Designing a minibinder against a Eubacteriales DHFR domain-containing protein

The starting design is a 67-residue minibinder that lays two helices against its target, a DHFR domain-containing protein from Eubacteriales.

Target sequence, possibly a single domain of the protein: MHKFEPLTAVVLVDNNMGIGSGSDILFHCRPFREQQMRILANYPVIMGRTAYESFPWEKVPAMWCSRILLLSSTAKPDGRAEIFRSVSELIDACPRRTMVFGGECTFKALLPYCSTIMACQADIELPADRRFPVALGKNKCWKVCERSKVLQGPHKLDVPCQFVTYARDIRVEPVRWPDGRANQLPTCG

Starting binder sequence: MKKMSEDDKEIEEEIEDKEELLKKLQKKLKELESEEDPDEEEIERIKNAIIDTMVDIFDYDALLKSR

The binder's second helix supplies most of the contacts. Its Ile50, Ile51, Met54 and Phe58 cover a largely nonpolar patch around target Met37, Pro61 and Trp64, while its Asp56 and Asp59 form salt bridges with target Arg30. From the first helix, Leu22 and Gln26 rest on target Pro61, and Glu19 pairs with target Lys59.

All structures here are computed, and each mutation's effect is deduced from how the predicted interface is rated, with nothing measured. Each variant is made from, and compared with, the best design so far, called the working design.

1. Problem: What does K47P+I51L do to the starting design? Solution: Computed binding goes down. Leu51 keeps isoleucine's contacts with target Met37, Arg38 and Trp64 but loses Glu34, and binder Asn48 loses its hydrogen bond to Arg38. Position 47 only grazes target Trp64 either way, but proline may distort the second helix. Neither mutation can be blamed alone, and both are dropped.

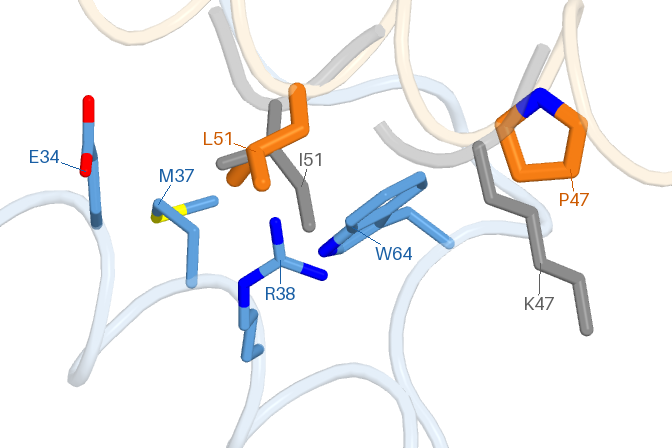
K47P+I51L near target Glu34, Met37, Arg38 and Trp64, with old side chains gray, new ones orange and target residues blue. Dashes in these pictures mark polar contacts in a single prediction; only those that persist from model to model count as bonds in the text.

2. Problem: How does A62V, late in the second helix, fare? Solution: It scores about level with the working design and is not kept. Alanine only brushes target His28, whereas valine rests against it, a contact that apparently adds little.

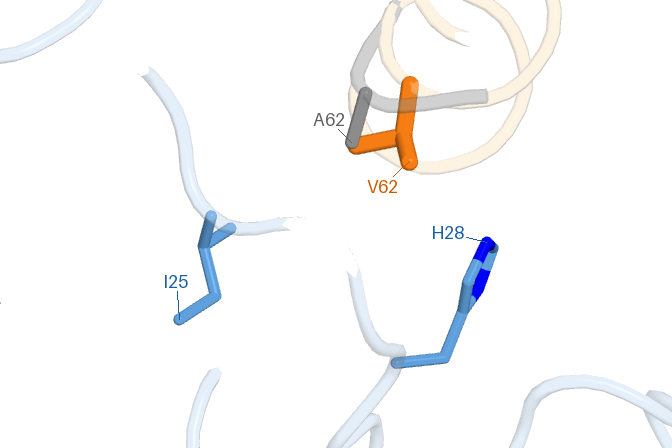
A62V beside target Ile25 and His28.

3. Problem: What follows from D56Q+A62Q+S66T? Solution: The variant is predicted to bind worse and is set aside. Gln62 meets target His28 and Thr66 skims Leu157, but neutral Gln56 cannot keep aspartate's salt bridge to target Arg30. Binder Asp52 also loses its backbone hydrogen bond with Arg30, and binder Leu22 and Met54 slip off target Pro61 and Val60, respectively. The missing charge is a plausible cause.

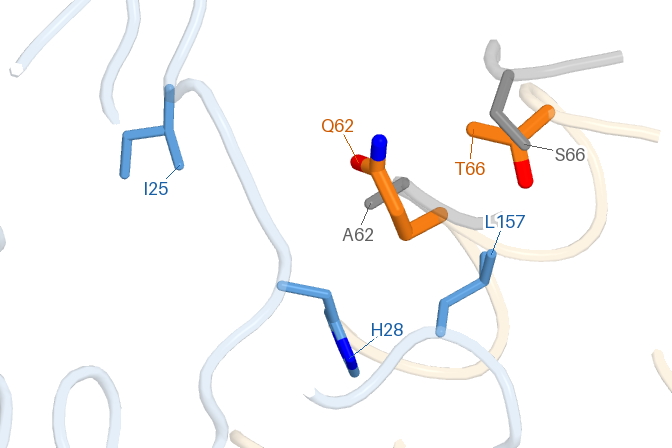
A62Q and S66T with target Ile25, His28 and Leu157.

4. Problem: What does A62Q do by itself? Solution: Computed binding goes up, and this becomes the working design. Where alanine hardly reaches target His28, the longer glutamine lies against target Leu26, probably extending the buried surface. The previous setback therefore seems to involve D56Q, S66T or both.

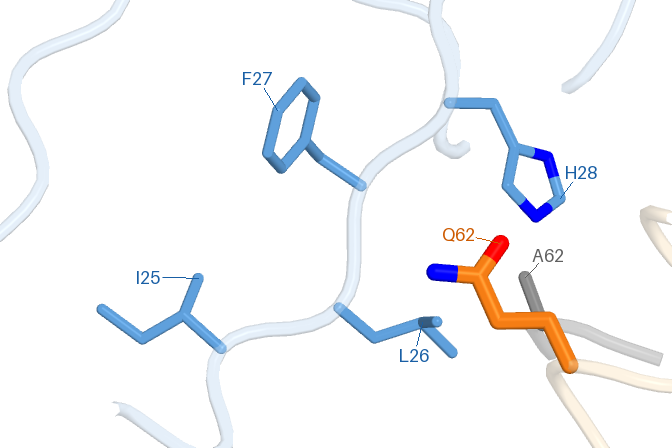
A62Q with target Ile25, Leu26, Phe27 and His28.

5. Problem: What happens when L22F+I57V enlarges a side chain on the first helix and trims one on the second? Solution: The variant scores far below the working design. Position 22 still touches target Pro61 and position 57 target Lys59, but binder Met54 loses target Val60 and binder Asp59 loses target His28. The altered volumes may shift how the helices sit, though their separate effects are unknown.

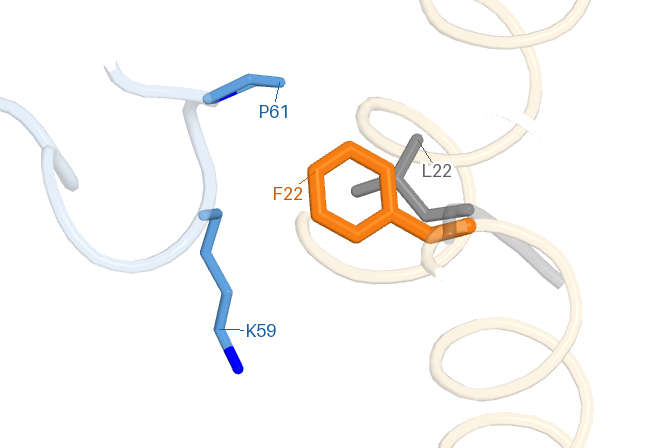
L22F beside target Lys59 and Pro61.

6. Problem: How does the design respond to D59N, an amide in place of an acid? Solution: It is expected to be a much weaker binder. Asn59 still lies against target His28, but the salt bridge to target Arg30 disappears, and binder Met54 loses target Val60. Since asparagine and aspartate are nearly the same shape, charge is probably what matters here.

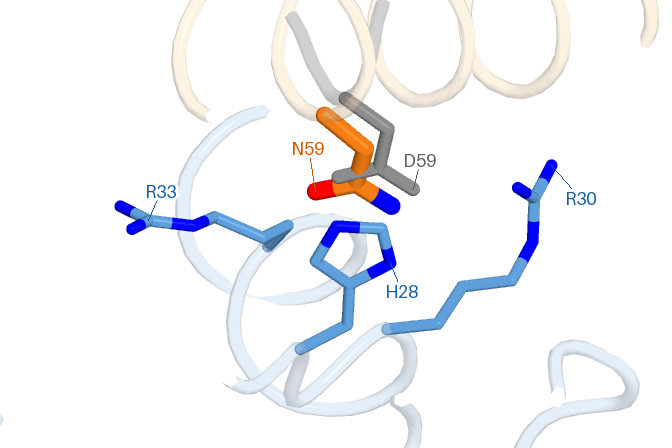
D59N with target His28, Arg30 and Arg33.

7. Problem: What is the effect of I50V? Solution: Computed binding is essentially unchanged, and the working design keeps Ile50. Both side chains rest on target Trp64, so the carbon removed seems dispensable for that contact.

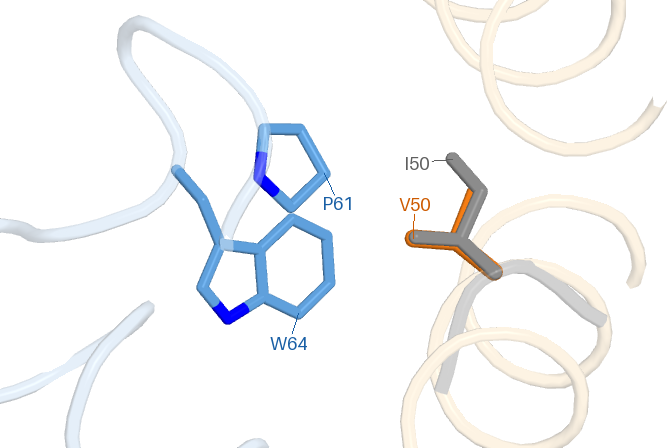
I50V near target Pro61 and Trp64.

8. Problem: Where does D56E+D61N lead? Solution: Computed binding goes down sharply. In the working design, Asp56 pairs with target Arg30, and Asp61 lies against target Lys59, near the like charge of target Glu58. The variant cannot be placed reliably on the target, so its contacts are unknown. Glutamate keeps the charge at 56 but may have unsuitable reach, and D61N could also contribute.

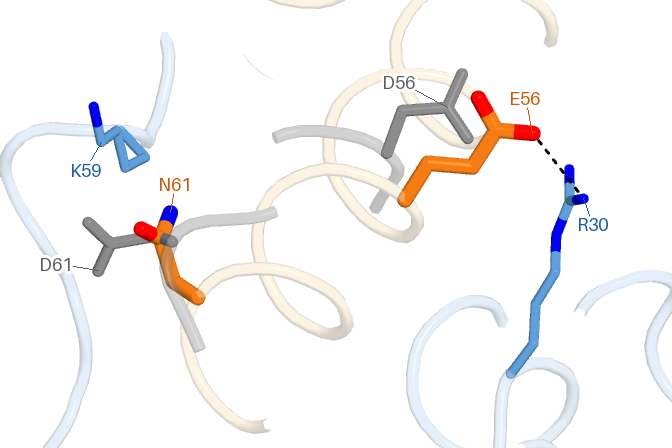
D56E+D61N with target Arg30 and Lys59.

9. Problem: What about D56Y alone? Solution: It is predicted to bind far worse, again without a trustworthy bound arrangement. A bulky, neutral ring cannot reproduce aspartate's salt bridge to target Arg30. All three variants that replace Asp56 lose ground, suggesting that a short acid suits this site, although only this one isolates the position.

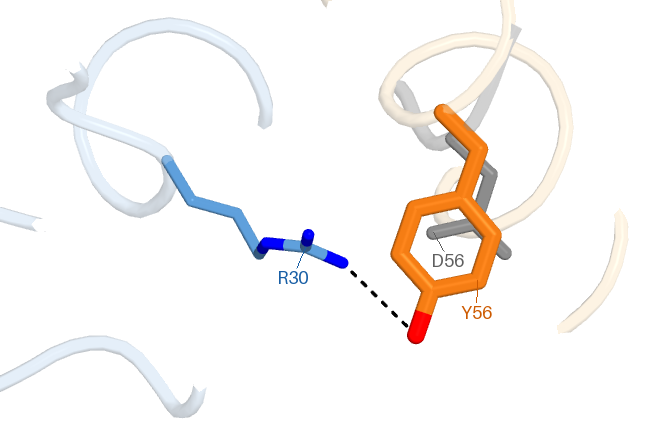
D56Y beside target Arg30.

10. Problem: How does E44Y+K65R, at opposite ends of the second helix, compare? Solution: It scores below the working design. Neither glutamate nor tyrosine at 44 holds a consistent target contact here, and Arg65 gives up only lysine's faint touch on target Glu58. The contacts do not explain the decline.

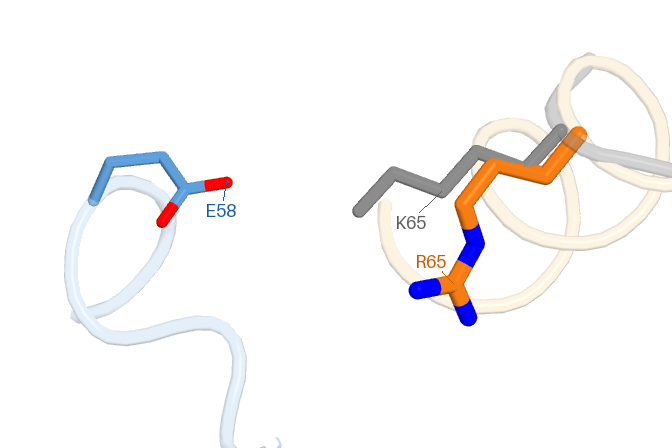
K65R near target Glu58.

11. Problem: What comes of I51L+V55I+D61E? Solution: The variant is expected to be a weaker binder and is discarded. Ile55 adds target Met37 to valine's contacts, Glu61 gains a salt bridge with target Lys59, and binder Asp59 reaches target His155. However, Leu51 again loses target Glu34, and binder Asp52 loses both its salt bridge and its backbone hydrogen bond with target Arg30. These central losses may outweigh the gains.

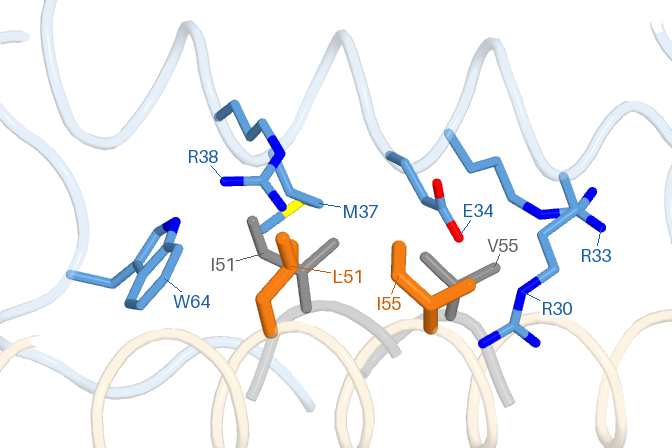
I51L and V55I among target Arg30, Arg33, Glu34, Met37, Arg38 and Trp64.

12. Problem: What does M54Y do in the middle of the second helix? Solution: Computed binding falls steeply. Methionine nestles among target Met37, Val60, Pro61 and Trp64, whereas tyrosine trades Trp64 for Lys59. Binder Asp61 gains a salt bridge to Lys59, but binder Glu19 loses its own, and binder Asp52 loses its bridge to target Arg30. A rigid ring with a polar tip probably fits this hollow poorly and unsettles its surroundings.

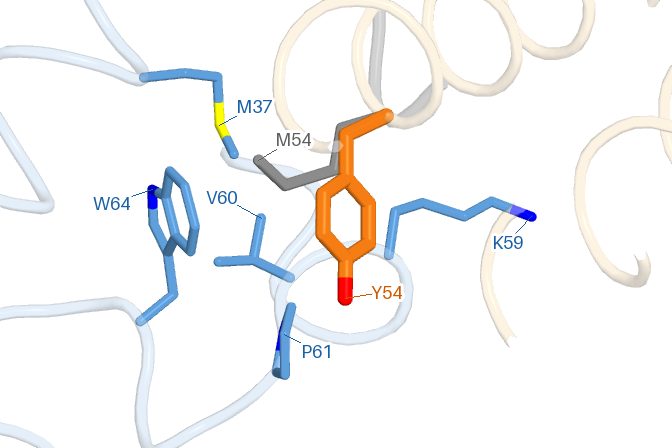
M54Y among target Met37, Lys59, Val60, Pro61 and Trp64.

13. Problem: How does Q26A+D37N+D61E turn out? Solution: It is predicted to bind better, and all three mutations join A62Q in the working design. Ala26 gives up glutamine's hydrogen bond to the backbone of target Ala62 but stays on Pro61, and binder Leu29 now meets target Met63. Binder position 37, in the loop, remains clear of the target. Glu61 escapes the like charge of target Glu58 and forms a salt bridge with Lys59. That looks favorable, but D61E also appears in variant 11 and cannot take sole credit.

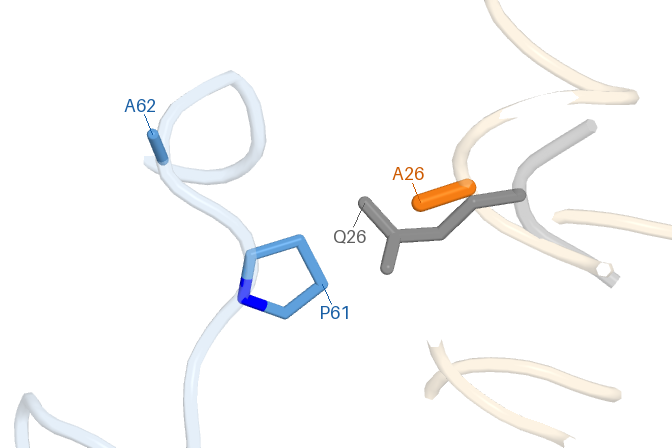
Q26A beside target Pro61 and Ala62.

14. Problem: What changes with D52E+Q62E? Solution: Computed binding holds about steady, and neither mutation is kept. Glu52 retains the backbone hydrogen bond with target Arg30 and avoids aspartate's close approach to target Glu34. Glu62 loses the contact with target His28 that glutamine makes in this working design. The effects may cancel, or both may be small.

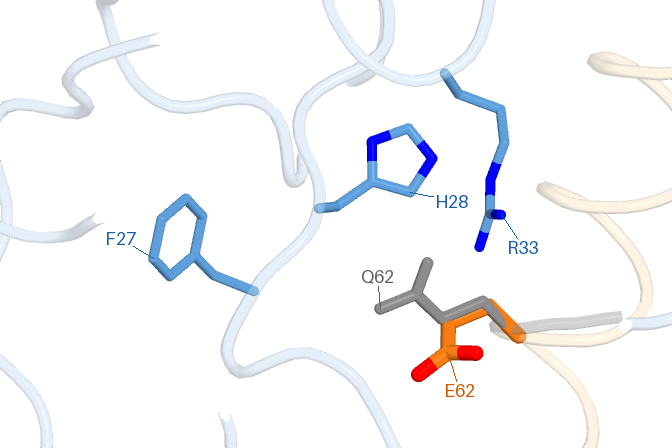
Q62E with target Phe27, His28 and Arg33.

15. Problem: How does Y60N affect the design? Solution: The variant scores about the same, so Tyr60 stays. Although position 60 lies on the second helix, neither residue engages the target consistently, which probably explains the tolerance.

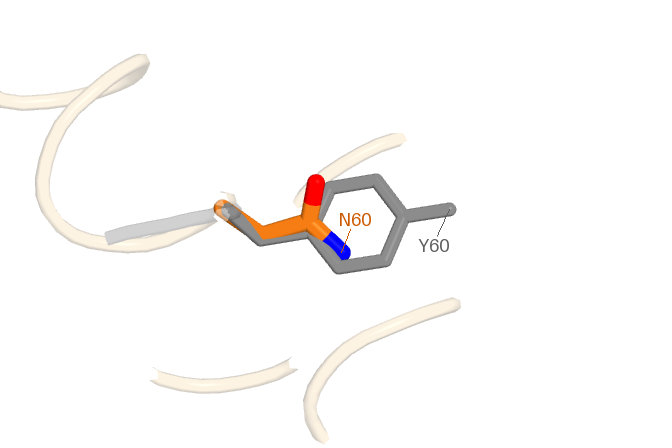
Y60N, with no target residue near enough to be drawn.

16. Problem: What results from K30I+I50M, one mutation on each helix? Solution: The variant is expected to be a stronger binder and becomes the working design. Lys30 has no lasting target contact, whereas Ile30 settles on target Met63. Met50 keeps target Trp64 and also reaches Pro61, and binder Phe58 gains target Val60. Wider coverage of the nonpolar patch is a likely reason, though each mutation's share is unknown.

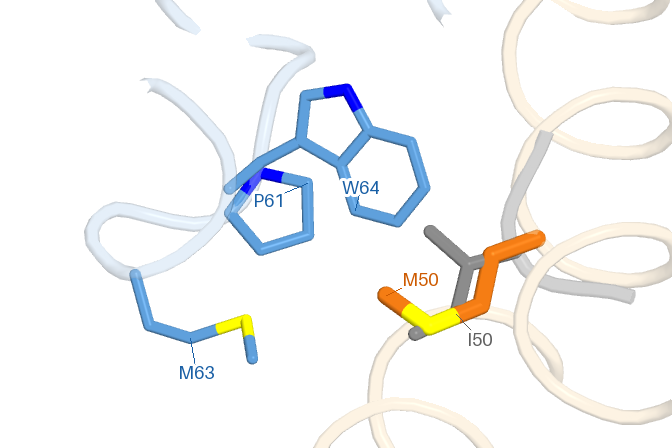
I50M with target Pro61, Met63 and Trp64.

17. Problem: What does E19R+M54Y+D59S do? Solution: It scores far below the working design and is not kept. No dependable bound structure emerges, so only the old contacts offer clues. The mutations remove the acids paired with target Lys59 and Arg30 and replace the methionine in the nonpolar hollow. The result agrees with variants 6 and 12, but leaves the effect of E19R itself open.

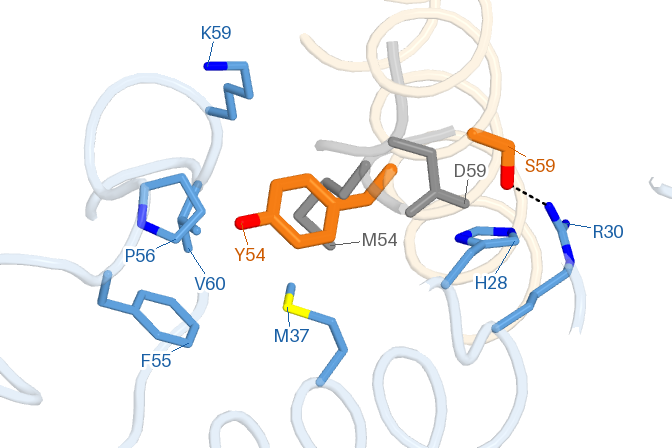
M54Y and D59S with target His28, Arg30, Met37, Phe55, Pro56, Lys59 and Val60.

The best design overall is variant 16, which carries Q26A+K30I+D37N+I50M+D61E+A62Q. It is predicted to bind far better than the start, and its interface is modelled with confidence.

Final binder sequence: MKKMSEDDKEIEEEIEDKEELLKKLAKKLIELESEENPDEEEIERIKNAMIDTMVDIFDYEQLLKSR

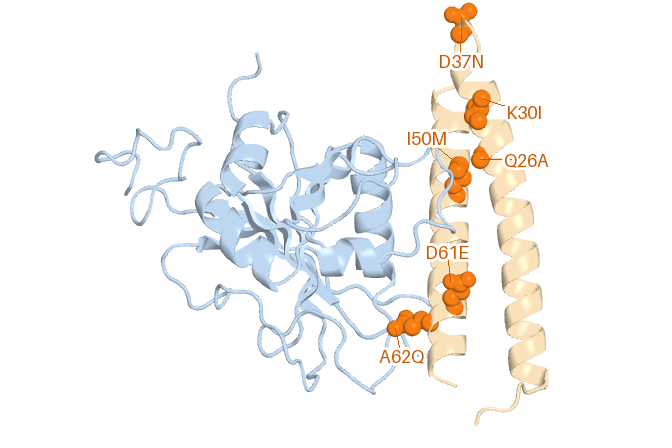
The final complex, with the target pale blue, the binder pale orange and side chains that differ from the start as orange spheres.

Against this target, the predictions favor a nonpolar core flanked by acids. Binder Ile51, Met54, Val55 and Phe58 form that core, spanning the target helix around Met37 and the loop around Pro61 and Trp64. Flexible methionine is favored over tyrosine at 54, and both variants with leucine at 51 lose ground. The best design widens the core toward target Pro61 and Met63 with binder Leu29, Ile30 and Met50, beside a small Ala26.

Target Arg30 is best served by aspartates at binder positions 56 and 59, supported by an acid at 52. Target Lys59 pairs with glutamates at binder positions 19 and 61. At the edge, glutamine at binder position 62 is favored over alanine, while valine at 50 and asparagine at 60 make little difference. The predictions argue against removing the charge at 56 or 59 and against tyrosine at 54. Less certainly, because the mutations come in combinations, they also disfavor proline within the second helix, a longer acid at 56, and phenylalanine at 22 together with valine at 57.